# Varying an antibody Fv against the immunity protein Imm1

An arginine stands out on one strand of the immunity protein Imm1, from Pseudomonadota: a positive charge in a site rich in glutamate and aspartate and dotted with small hydrophobic side chains.

Target sequence: MSDVIFVVETEERALTVYPGEAEAVAYCEGLDVEAAVWLFWASDGSPLQPEFTIPNTRGGFIVGNGTYHLVPAAPDHHAPLSEALDEILRLEPNPFFGSLGDIRTHLRRDAG

Starting antibody Fv: VH: QVQLQESGPGLVKPSETLSLTCTVSGFSDSEANWHWVRQAPGKGLEWLGVIILRVLKKYNTPFTSRLTISVDTSKNQFSLKLSSVTAADTAVYYCARVKKRALDHWGQGTLVTVSS VL: EIVLTQSPDFQSVTPKEKVTITCRASQSVSNRLHWYQQKPDQSPKLLIKHVSTLESGIPSRFSGSGSGTDFTLTINSLEAEDAATYYCQQSLRFPYTFGQGTKLEIK

Computed backbone of the complex, before any changes:
């Protein structure tokens, strides 16, 4: 059983499910993460936030993505996934969940 | 046709809380990312903050201790509260939405005057 | 915080002239730079997004250019209705910031 990572693109309101942190981080560039283009949750719906080990670069001619990993979010950073589900318009195809309803059911079981 | 309409008291006394509501019409479920911007008379635009997906709030640094942005999805409304106001908070307050990183729709604005 | 500095603060211009307004960012904003027009007693209106893309309904006399830290708004043949204050704005990172504004008057 893998610990999936839930990721939402905040403007298109599309939810993607990744098999793990490495896949989520590879597809979500550090500059976009800092701009809140992507929000992250653990498999139980608890919020995750980035922790940069190499910061994003912003110079006169150079803008570059940093390196980060995901850690439990600070208590007031963002809310659990269950609170965002009604705002999500689309679930991207994935091997883990067939619908947003399946995700809602999963989160109810894991919330305990 | 998207419409944003700010409402609230036009006059607030110093040290009290400024409270505004933005009502959204013309679409029902296409917007979850709401910004507040203000403009003091004769001055430039100042971004105050945003609520994203009802779950993430970002505030401009001077306002982190005084500003609250919240949403009421049952009424398709979002609100701004700014506590401990002074005359420096006198401004026209706008709600706005973002699309592809640009603030493409703005409310008409509402003037709030802070005066004793 | 990314500071945007516009130049000039104020310009009095004759109709039909070409007008150039600059916006300089304190650090690179990539292509996340937008331009707004605000006429007296009106809300800001989006003119140009992502440096050079005109918003729907905006006249073709408006154009934008630049990259990184240096950006330009151009009005190729100024009309009387273009008298307004113009703002650049970056959306690369929070907090979003605006330039201080450039006021154009027709003379």
């Amino acid at each position: 059983m893998s610990d999936v990572i839930f990721v939402v693109e905040t403007e298109e309101r599309a939810l993607t499910v990744y098999p793990g942190e490495a896949e989520a981080v590879a597809y979500c560039e550090g500059l976009d993460v800092e701009a809140a283009v992507w929000l992250f949750w653990a498999s139980d719906g608890s919020p995750l936030q980035p922790e940069f080990t190499i910061p994003n670069t912003r110079g006169g001619f150079i803008v570059g993505n940093g390196t980060y990993h995901l850690v439990p979010a600070a208590p007031d950073h963002h809310a659990p996934l269950s609170e965002a589900l009604d705002e999500i318009l689309r679930l991207e195809p994935n091997p883990f969940f067939g619908s947003l309803g399946d995700i809602r059911t999963h989160l109810r079981r894991d919330a305990g | 046709q998207v419409q944003l309409q700010e409402s609230g008291p036009g006059l607030v006394k110093p040290s009290e809380t400024l409270s505004l509501t933005c009502t959204v019409s013309g679409f029902s479920d296409s917007e979850a990312n709401w910004h507040w911007v203000r403009q003091a008379p004769g001055k430039g635009l100042e971004w105050l903050g945003v609520i994203i997906l009802r779950v993430l709030k970002k505030y401009n640094t001077p306002f982190t201790s005084r500003l609250t942005i919240s949403v009421d999805t049952s009424k398709n409304q979002f609100s701004l509260k700014l506590s401990s106001v002074t005359a420096a908070d006198t401004a026209v307050y706008y709600c706005a939405r973002v699309k592809k990183r640009a603030l493409d729709h703005w409310g008409q604005g509402t003037l709030v005057t802070v005066s004793s | 915080e990314i500071v945007l500095t516009q130049s000039p603060d104020f310009q009095s211009v004759t109709p039909k002239e070409k007008v150039t307004i600059t916006c300089r960012a304190s650090q690179s904003v990539s292509n996340r730079l937008h331009w707004y027009q605000q006429k007296p007693d009106q809300s800001p209106k989006l003119l140009i997004k992502h440096v050079s893309t005109l918003e729907s309904g905006i006249p073709s006399r408006f154009s934008g250019s630049g990259s990184g830290t240096d950006f330009t708004l151009t009005i190729n043949s100024l009309e009387a209705e273009d008298a307004a204050t113009y703002y650049c704005q970056q959306s690369l990172r929070f907090p979003y910031t605006f330039g201080q504004g450039t006021k154009l008057e027709i003379k």

Numbering is sequential along each chain, not by an antibody scheme. Binder residues are marked heavy or light, and all others belong to the target. Every structure here is modelled and every effect on binding computed, with nothing measured at the bench.

That arginine, Arg13, initially meets CDR-H1 and CDR-H2. CDR-H2 also reaches Thr10, Leu39 and the stretch from His77 to Glu87, while the light chain lies against Ala35, Ala36 and Arg58. Each variant is compared with the template, the best design up to that point.

## Heavy p.Lys100Asn + light p.Phe94Leu

This pair is predicted to be deleterious. In the template, the backbone of heavy Lys100 in CDR-H3 hydrogen-bonds to Glu11, and light Phe94 in CDR-L3 covers Ala35 and Ala36. The variant cannot be placed reliably on the target, so its contacts offer no explanation, and neither mutation can be singled out.

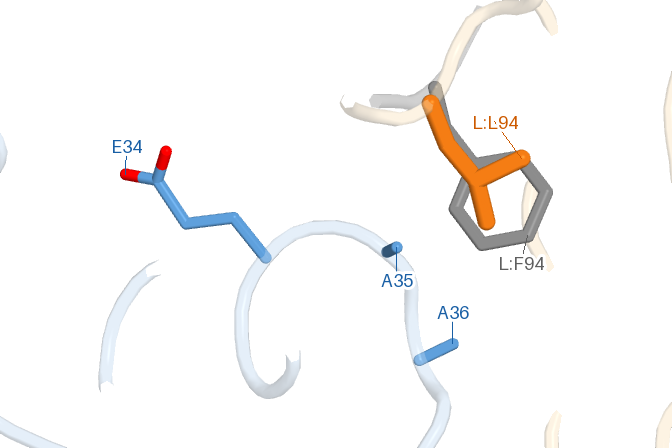
Light p.Phe94Leu, with the old side chain gray, the new one orange, and target Glu34, Ala35 and Ala36 blue. Only one of the repeated predictions is pictured each time, with dashes for its possible hydrogen bonds; the text goes by what most predictions agree on, which may be fewer bonds.

## Heavy p.Leu56Tyr

This variant is expected to be a much stronger binder. Heavy Leu56 in CDR-H2 rests against Leu39, His77 and His78. Tyrosine keeps all three and adds Ala36, while the backbone of heavy Ser30 gains a hydrogen bond to Arg13. The larger aromatic side chain probably spans this patch of aliphatic groups and histidine rings more fully. The variant becomes the template.

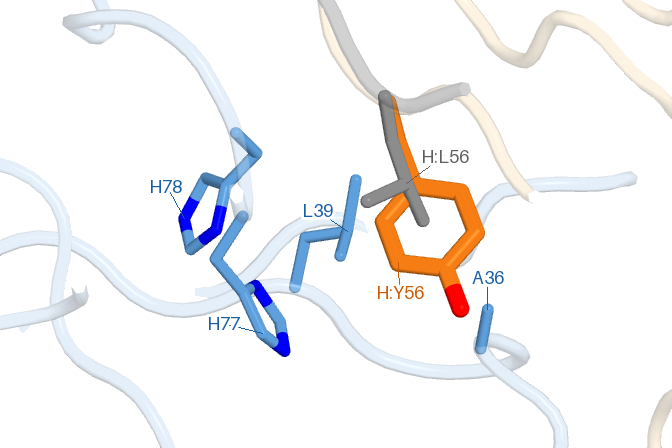
Heavy p.Leu56Tyr with target Ala36, Leu39, His77 and His78.

## Light p.Leu92Ile

The mutation is predicted to be neutral. Light Leu92 in CDR-L3 only grazes Leu31 and Ala35. Isoleucine brushes these as well as Arg58 and Val63, while light Ser28 loses its contact with Val63. Exchanging similar side chains at such a loose contact seems to matter little, and the template stays.

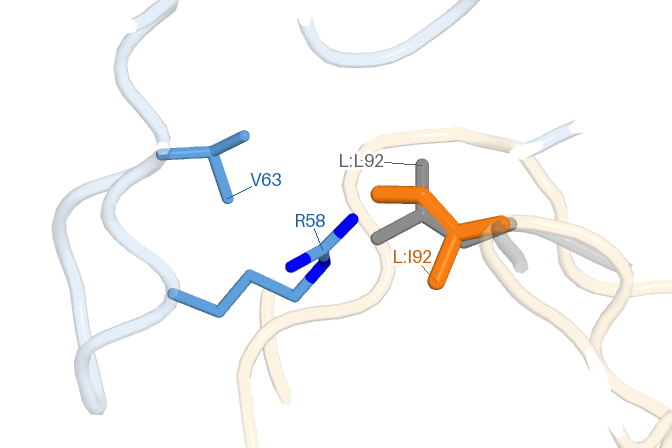
Light p.Leu92Ile beside target Arg58 and Val63.

## Heavy p.Asp29Val + heavy p.Leu53Pro

Predicted binding is far weaker. Heavy position 29 in CDR-H1 has no stable target contact in either template or variant. Heavy Leu53 in CDR-H2, however, nestles against Val8, Thr10, Arg13 and Glu87, and proline merely skims the last two.

The surroundings also shift. Heavy Ala32 and heavy Asn33 gain hydrogen bonds to Arg13, but heavy Ala32 loses its packing and heavy Val55 no longer rests against Ala79. Losing the leucine is the likelier cause, although the mutations are not tested separately.

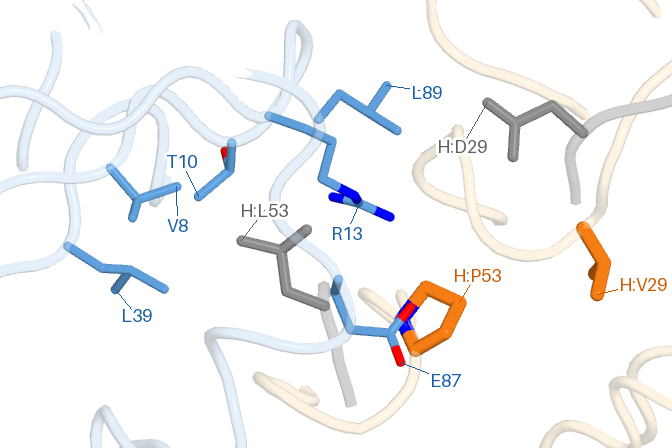
Heavy p.Asp29Val + heavy p.Leu53Pro with target Val8, Thr10, Arg13 and Glu87.

## Heavy p.Ile52Pro

This change is predicted to be severely damaging. Heavy Ile52 in CDR-H2 leans on Thr10, and with proline no dependable arrangement of the complex emerges. Proline restricts the backbone and removes its amide hydrogen, so it may distort a loop that supplies much of the interface.

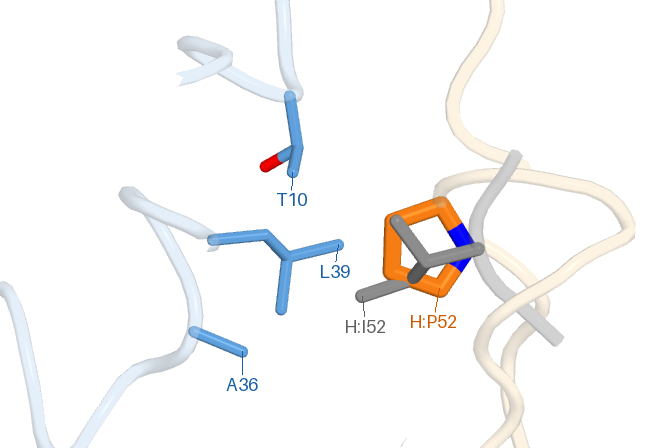
Heavy p.Ile52Pro with target Thr10, Ala36 and Leu39.

## Heavy p.Val55Ala

Alanine here is expected to reduce affinity sharply. Heavy Val55 in CDR-H2 makes a main-chain hydrogen bond with the backbone of Ala79 and fits against Ala79, Glu83 and Ala84. The variant's position on the target is uncertain. Alanine could in principle make the same hydrogen bond, which suggests that valine's branched side chain is what matters.

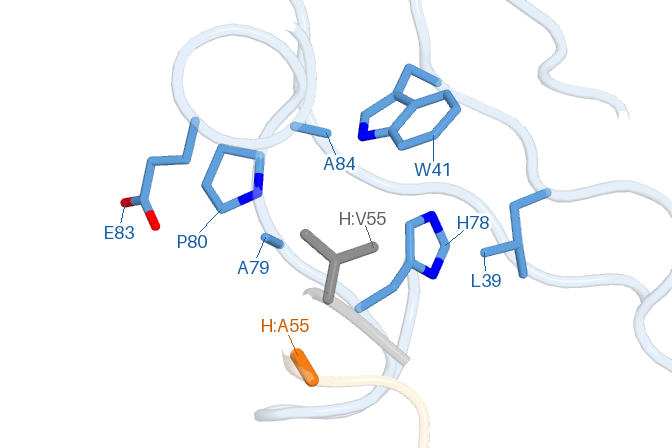
Heavy p.Val55Ala among target Ala79, Pro80, Glu83 and Ala84.

## Heavy p.Arg54Phe + light p.Ser28Asn

The double variant is expected to be a weaker binder. Heavy Arg54 in CDR-H2 forms a salt bridge with Glu87, whereas phenylalanine can only lie against it. In CDR-L1, light Asn28 retains serine's contact with Val63, adds one with Arg58, and hydrogen-bonds to the backbones of Arg58 and Gly59. Elsewhere, heavy Ala32 loses its packing against Arg13, as does heavy Arg101 against Val37. The missing charge pair may outweigh the new hydrogen bonds, but this variant cannot separate the effects.

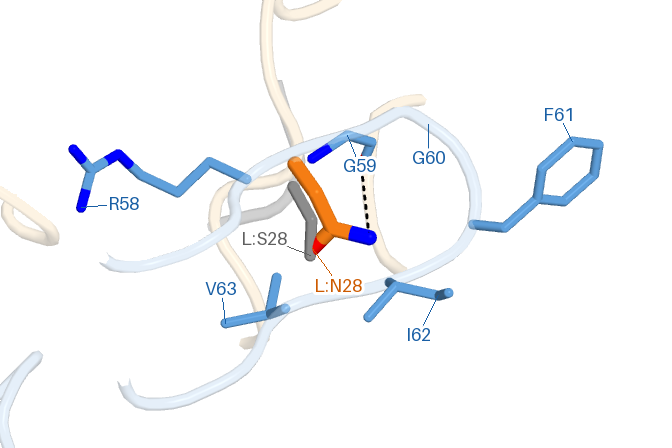
Light p.Ser28Asn beside the target segment from Arg58 to Val63.

## Light p.Phe94Val

This mutation is predicted to be strongly deleterious. The ring of light Phe94 covers Ala35 and Ala36. Valine keeps only Ala35, though it gains a backbone-to-backbone hydrogen bond with Glu34. Adjacent alanines offer a shallow nonpolar surface, which a broad ring probably covers better than a short side chain can.

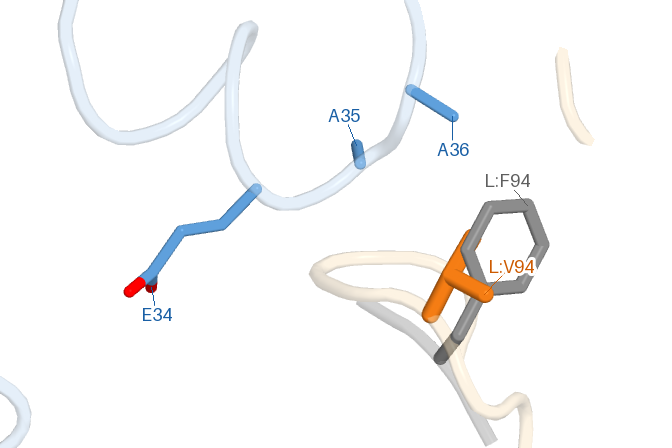
Light p.Phe94Val with target Glu34, Ala35 and Ala36.

## Light p.Arg93Pro

Proline here is expected to enhance affinity. Light Arg93 in CDR-L3 presses against Arg58, bringing two positive charges together. Proline keeps the contact without the charge, and relief of that repulsion plausibly outweighs the contacts lost between light Ser28 and Val63 and between light Phe94 and Ala36. The mutation joins heavy Tyr56 in the template.

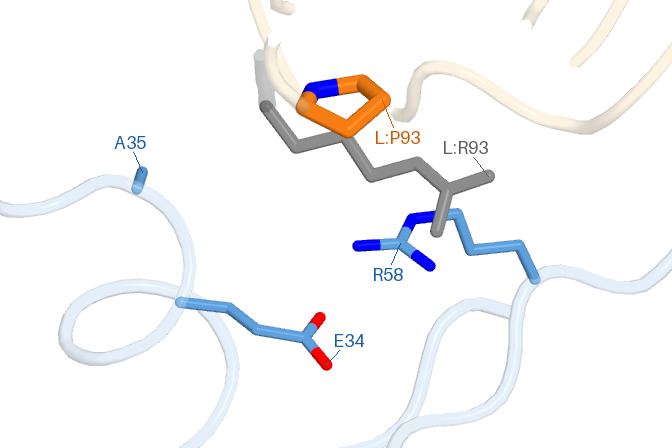
Light p.Arg93Pro with target Glu34, Ala35 and Arg58.

## Heavy p.Arg54Tyr

Predicted binding is much weaker with tyrosine. Like phenylalanine earlier, it touches Glu87 but cannot replace the salt bridge, and heavy Leu53 also loses its contact with that glutamate. This time the mutation stands alone, strengthening the inference that this acidic helix favors a positive partner.

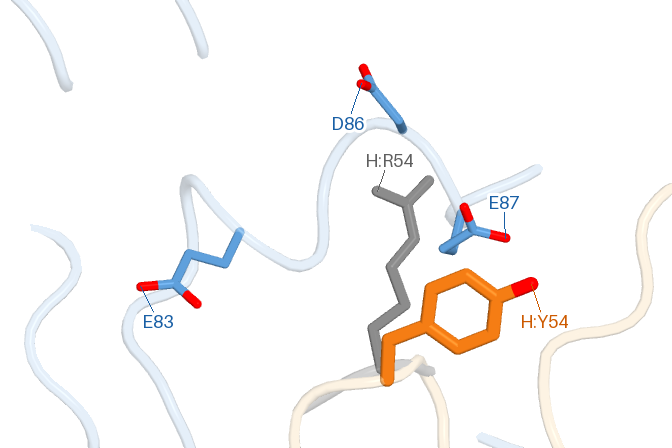
Heavy p.Arg54Tyr beside target Glu83, Asp86 and Glu87.

## Heavy p.Ile52Trp + light p.Gln27Tyr

Together these are predicted to be highly damaging. In the template, heavy Ile52 sits against Thr10, while light Gln27 in CDR-L1 hardly reaches Arg58 and Gly59. The modelled variant complex is too uncertain to interpret. Tryptophan may be too bulky for the space beside Thr10, but a contribution from the light mutation cannot be excluded.

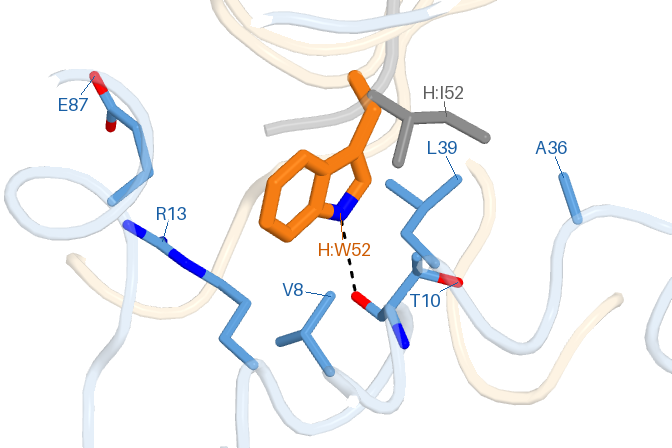
Heavy p.Ile52Trp with target Val8, Thr10, Arg13 and Leu39.

## Light p.Arg32Tyr + light p.Leu92Gly

This combination is predicted to be beneficial. Light position 32 in CDR-L1 makes only glancing contact with target Asp32, whether it holds arginine or tyrosine. Light Leu92 rests against Arg58 in the current template, whereas glycine just brushes Ala35 and Arg58. Meanwhile, light Phe94 regains Ala36. Glycine's flexibility might let CDR-L3 settle more comfortably, but the contacts do not show which mutation is responsible. Both enter the template.

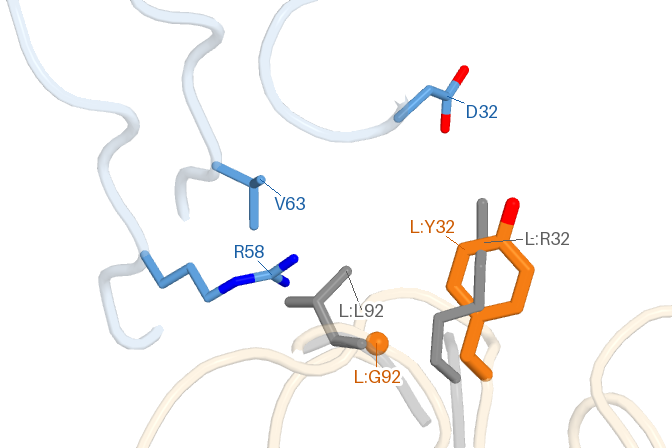
Light p.Arg32Tyr + light p.Leu92Gly with target Asp32, Arg58 and Val63.

## Heavy p.Tyr56Val

This variant is expected to be a far weaker binder. Valine retains Leu39 and His78 but gives up tyrosine's contacts with Ala36 and His77. Heavy Ala32 also parts from Glu87, and heavy Asn33 loses its hydrogen bond to the Thr10 backbone. With leucine and valine both faring much worse than tyrosine, this patch appears to reward reach and aromatic surface.

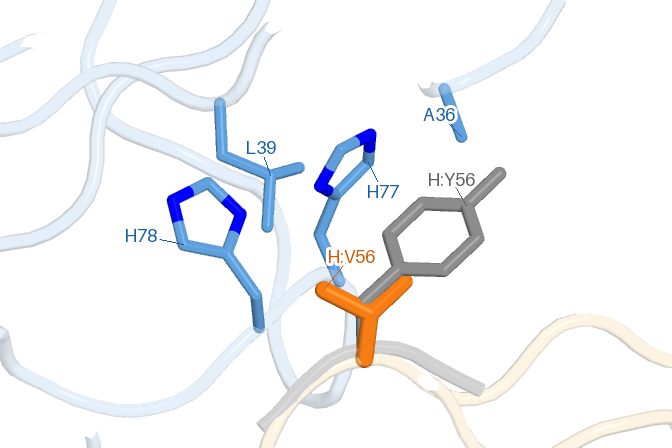
Heavy p.Tyr56Val with target Ala36, Leu39, His77 and His78.

## Light p.Pro93Trp

Tryptophan is expected to reduce affinity. It keeps proline's contact with Arg58 and adds Leu31, so the contacts alone do not explain the result. Since both residues are uncharged, proline may offer something beyond removing repulsion, perhaps its compactness or its restraint of the loop.

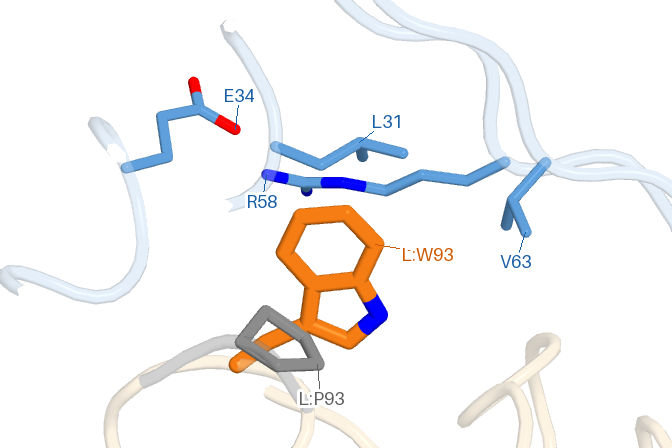
Light p.Pro93Trp with target Leu31, Glu34, Arg58 and Val63.

## Heavy p.Ala32Glu

The mutation is predicted to be highly deleterious. Heavy Ala32 in CDR-H1 tucks against Arg13 and Glu87. Glutamate makes only faint contact with Arg13 and forms no salt bridge. It is probably too large for this spot, and Glu87 may repel its charge.

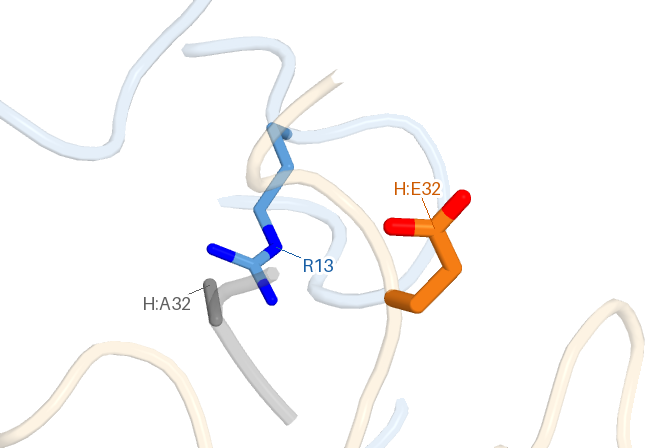
Heavy p.Ala32Glu beside target Arg13, with the old binder laid onto the new pose.

## The resulting design

The best design overall carries heavy p.Leu56Tyr + light p.Arg32Tyr + light p.Leu92Gly + light p.Arg93Pro. It is expected to be a much stronger binder than the starting Fv, and its interface is modelled with confidence.

Final sequence: VH: QVQLQESGPGLVKPSETLSLTCTVSGFSDSEANWHWVRQAPGKGLEWLGVIILRVYKKYNTPFTSRLTISVDTSKNQFSLKLSSVTAADTAVYYCARVKKRALDHWGQGTLVTVSS VL: EIVLTQSPDFQSVTPKEKVTITCRASQSVSNYLHWYQQKPDQSPKLLIKHVSTLESGIPSRFSGSGSGTDFTLTINSLEAEDAATYYCQQSGPFPYTFGQGTKLEIK

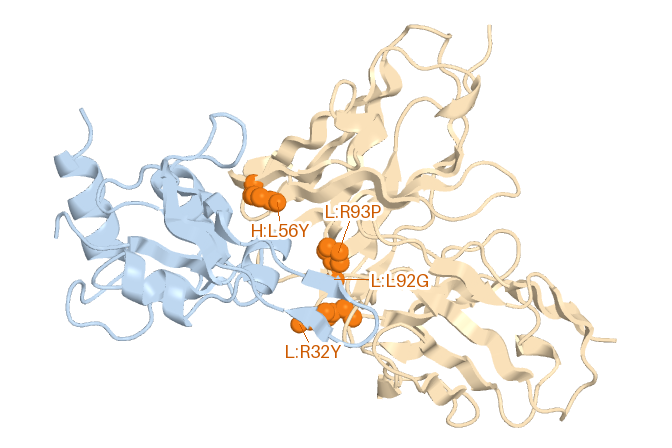
The whole final complex, with the target pale blue, the binder pale orange, and side chains that differ from the start as orange spheres.

## What Imm1 wants from a binder

The predictions favor an interface centered on CDR-H2. Aliphatic side chains suit three positions: heavy Ile52 against Thr10, heavy Leu53 across Val8, Thr10 and Arg13, and heavy Val55 against Ala79, Glu83 and Ala84. Heavy Arg54 supplies a positive charge for Glu87, and heavy Tyr56 a ring large enough to span Ala36, Leu39, His77 and His78. Nearby, small heavy Ala32 fits against Arg13 and Glu87.

On the light chain, the predictions favor aromatic light Phe94 over Ala35 and Ala36, and compact, uncharged light Pro93 beside Arg58. Light Tyr32 and light Gly92 are supported only as a pair. The final model also has polar contacts from heavy Asn33 to Thr10, heavy Lys100 to Glu11 and heavy Arg101 to Asp32, though no variant isolates their value.

The same predictions argue against proline at heavy 52, shorter side chains at heavy 55, heavy 56 or light 94, an uncharged ring at heavy 54, glutamate at heavy 32, and a positive charge facing Arg58. Proline at heavy 53 and tryptophan at heavy 52 are also suspect, although each appears only alongside another mutation.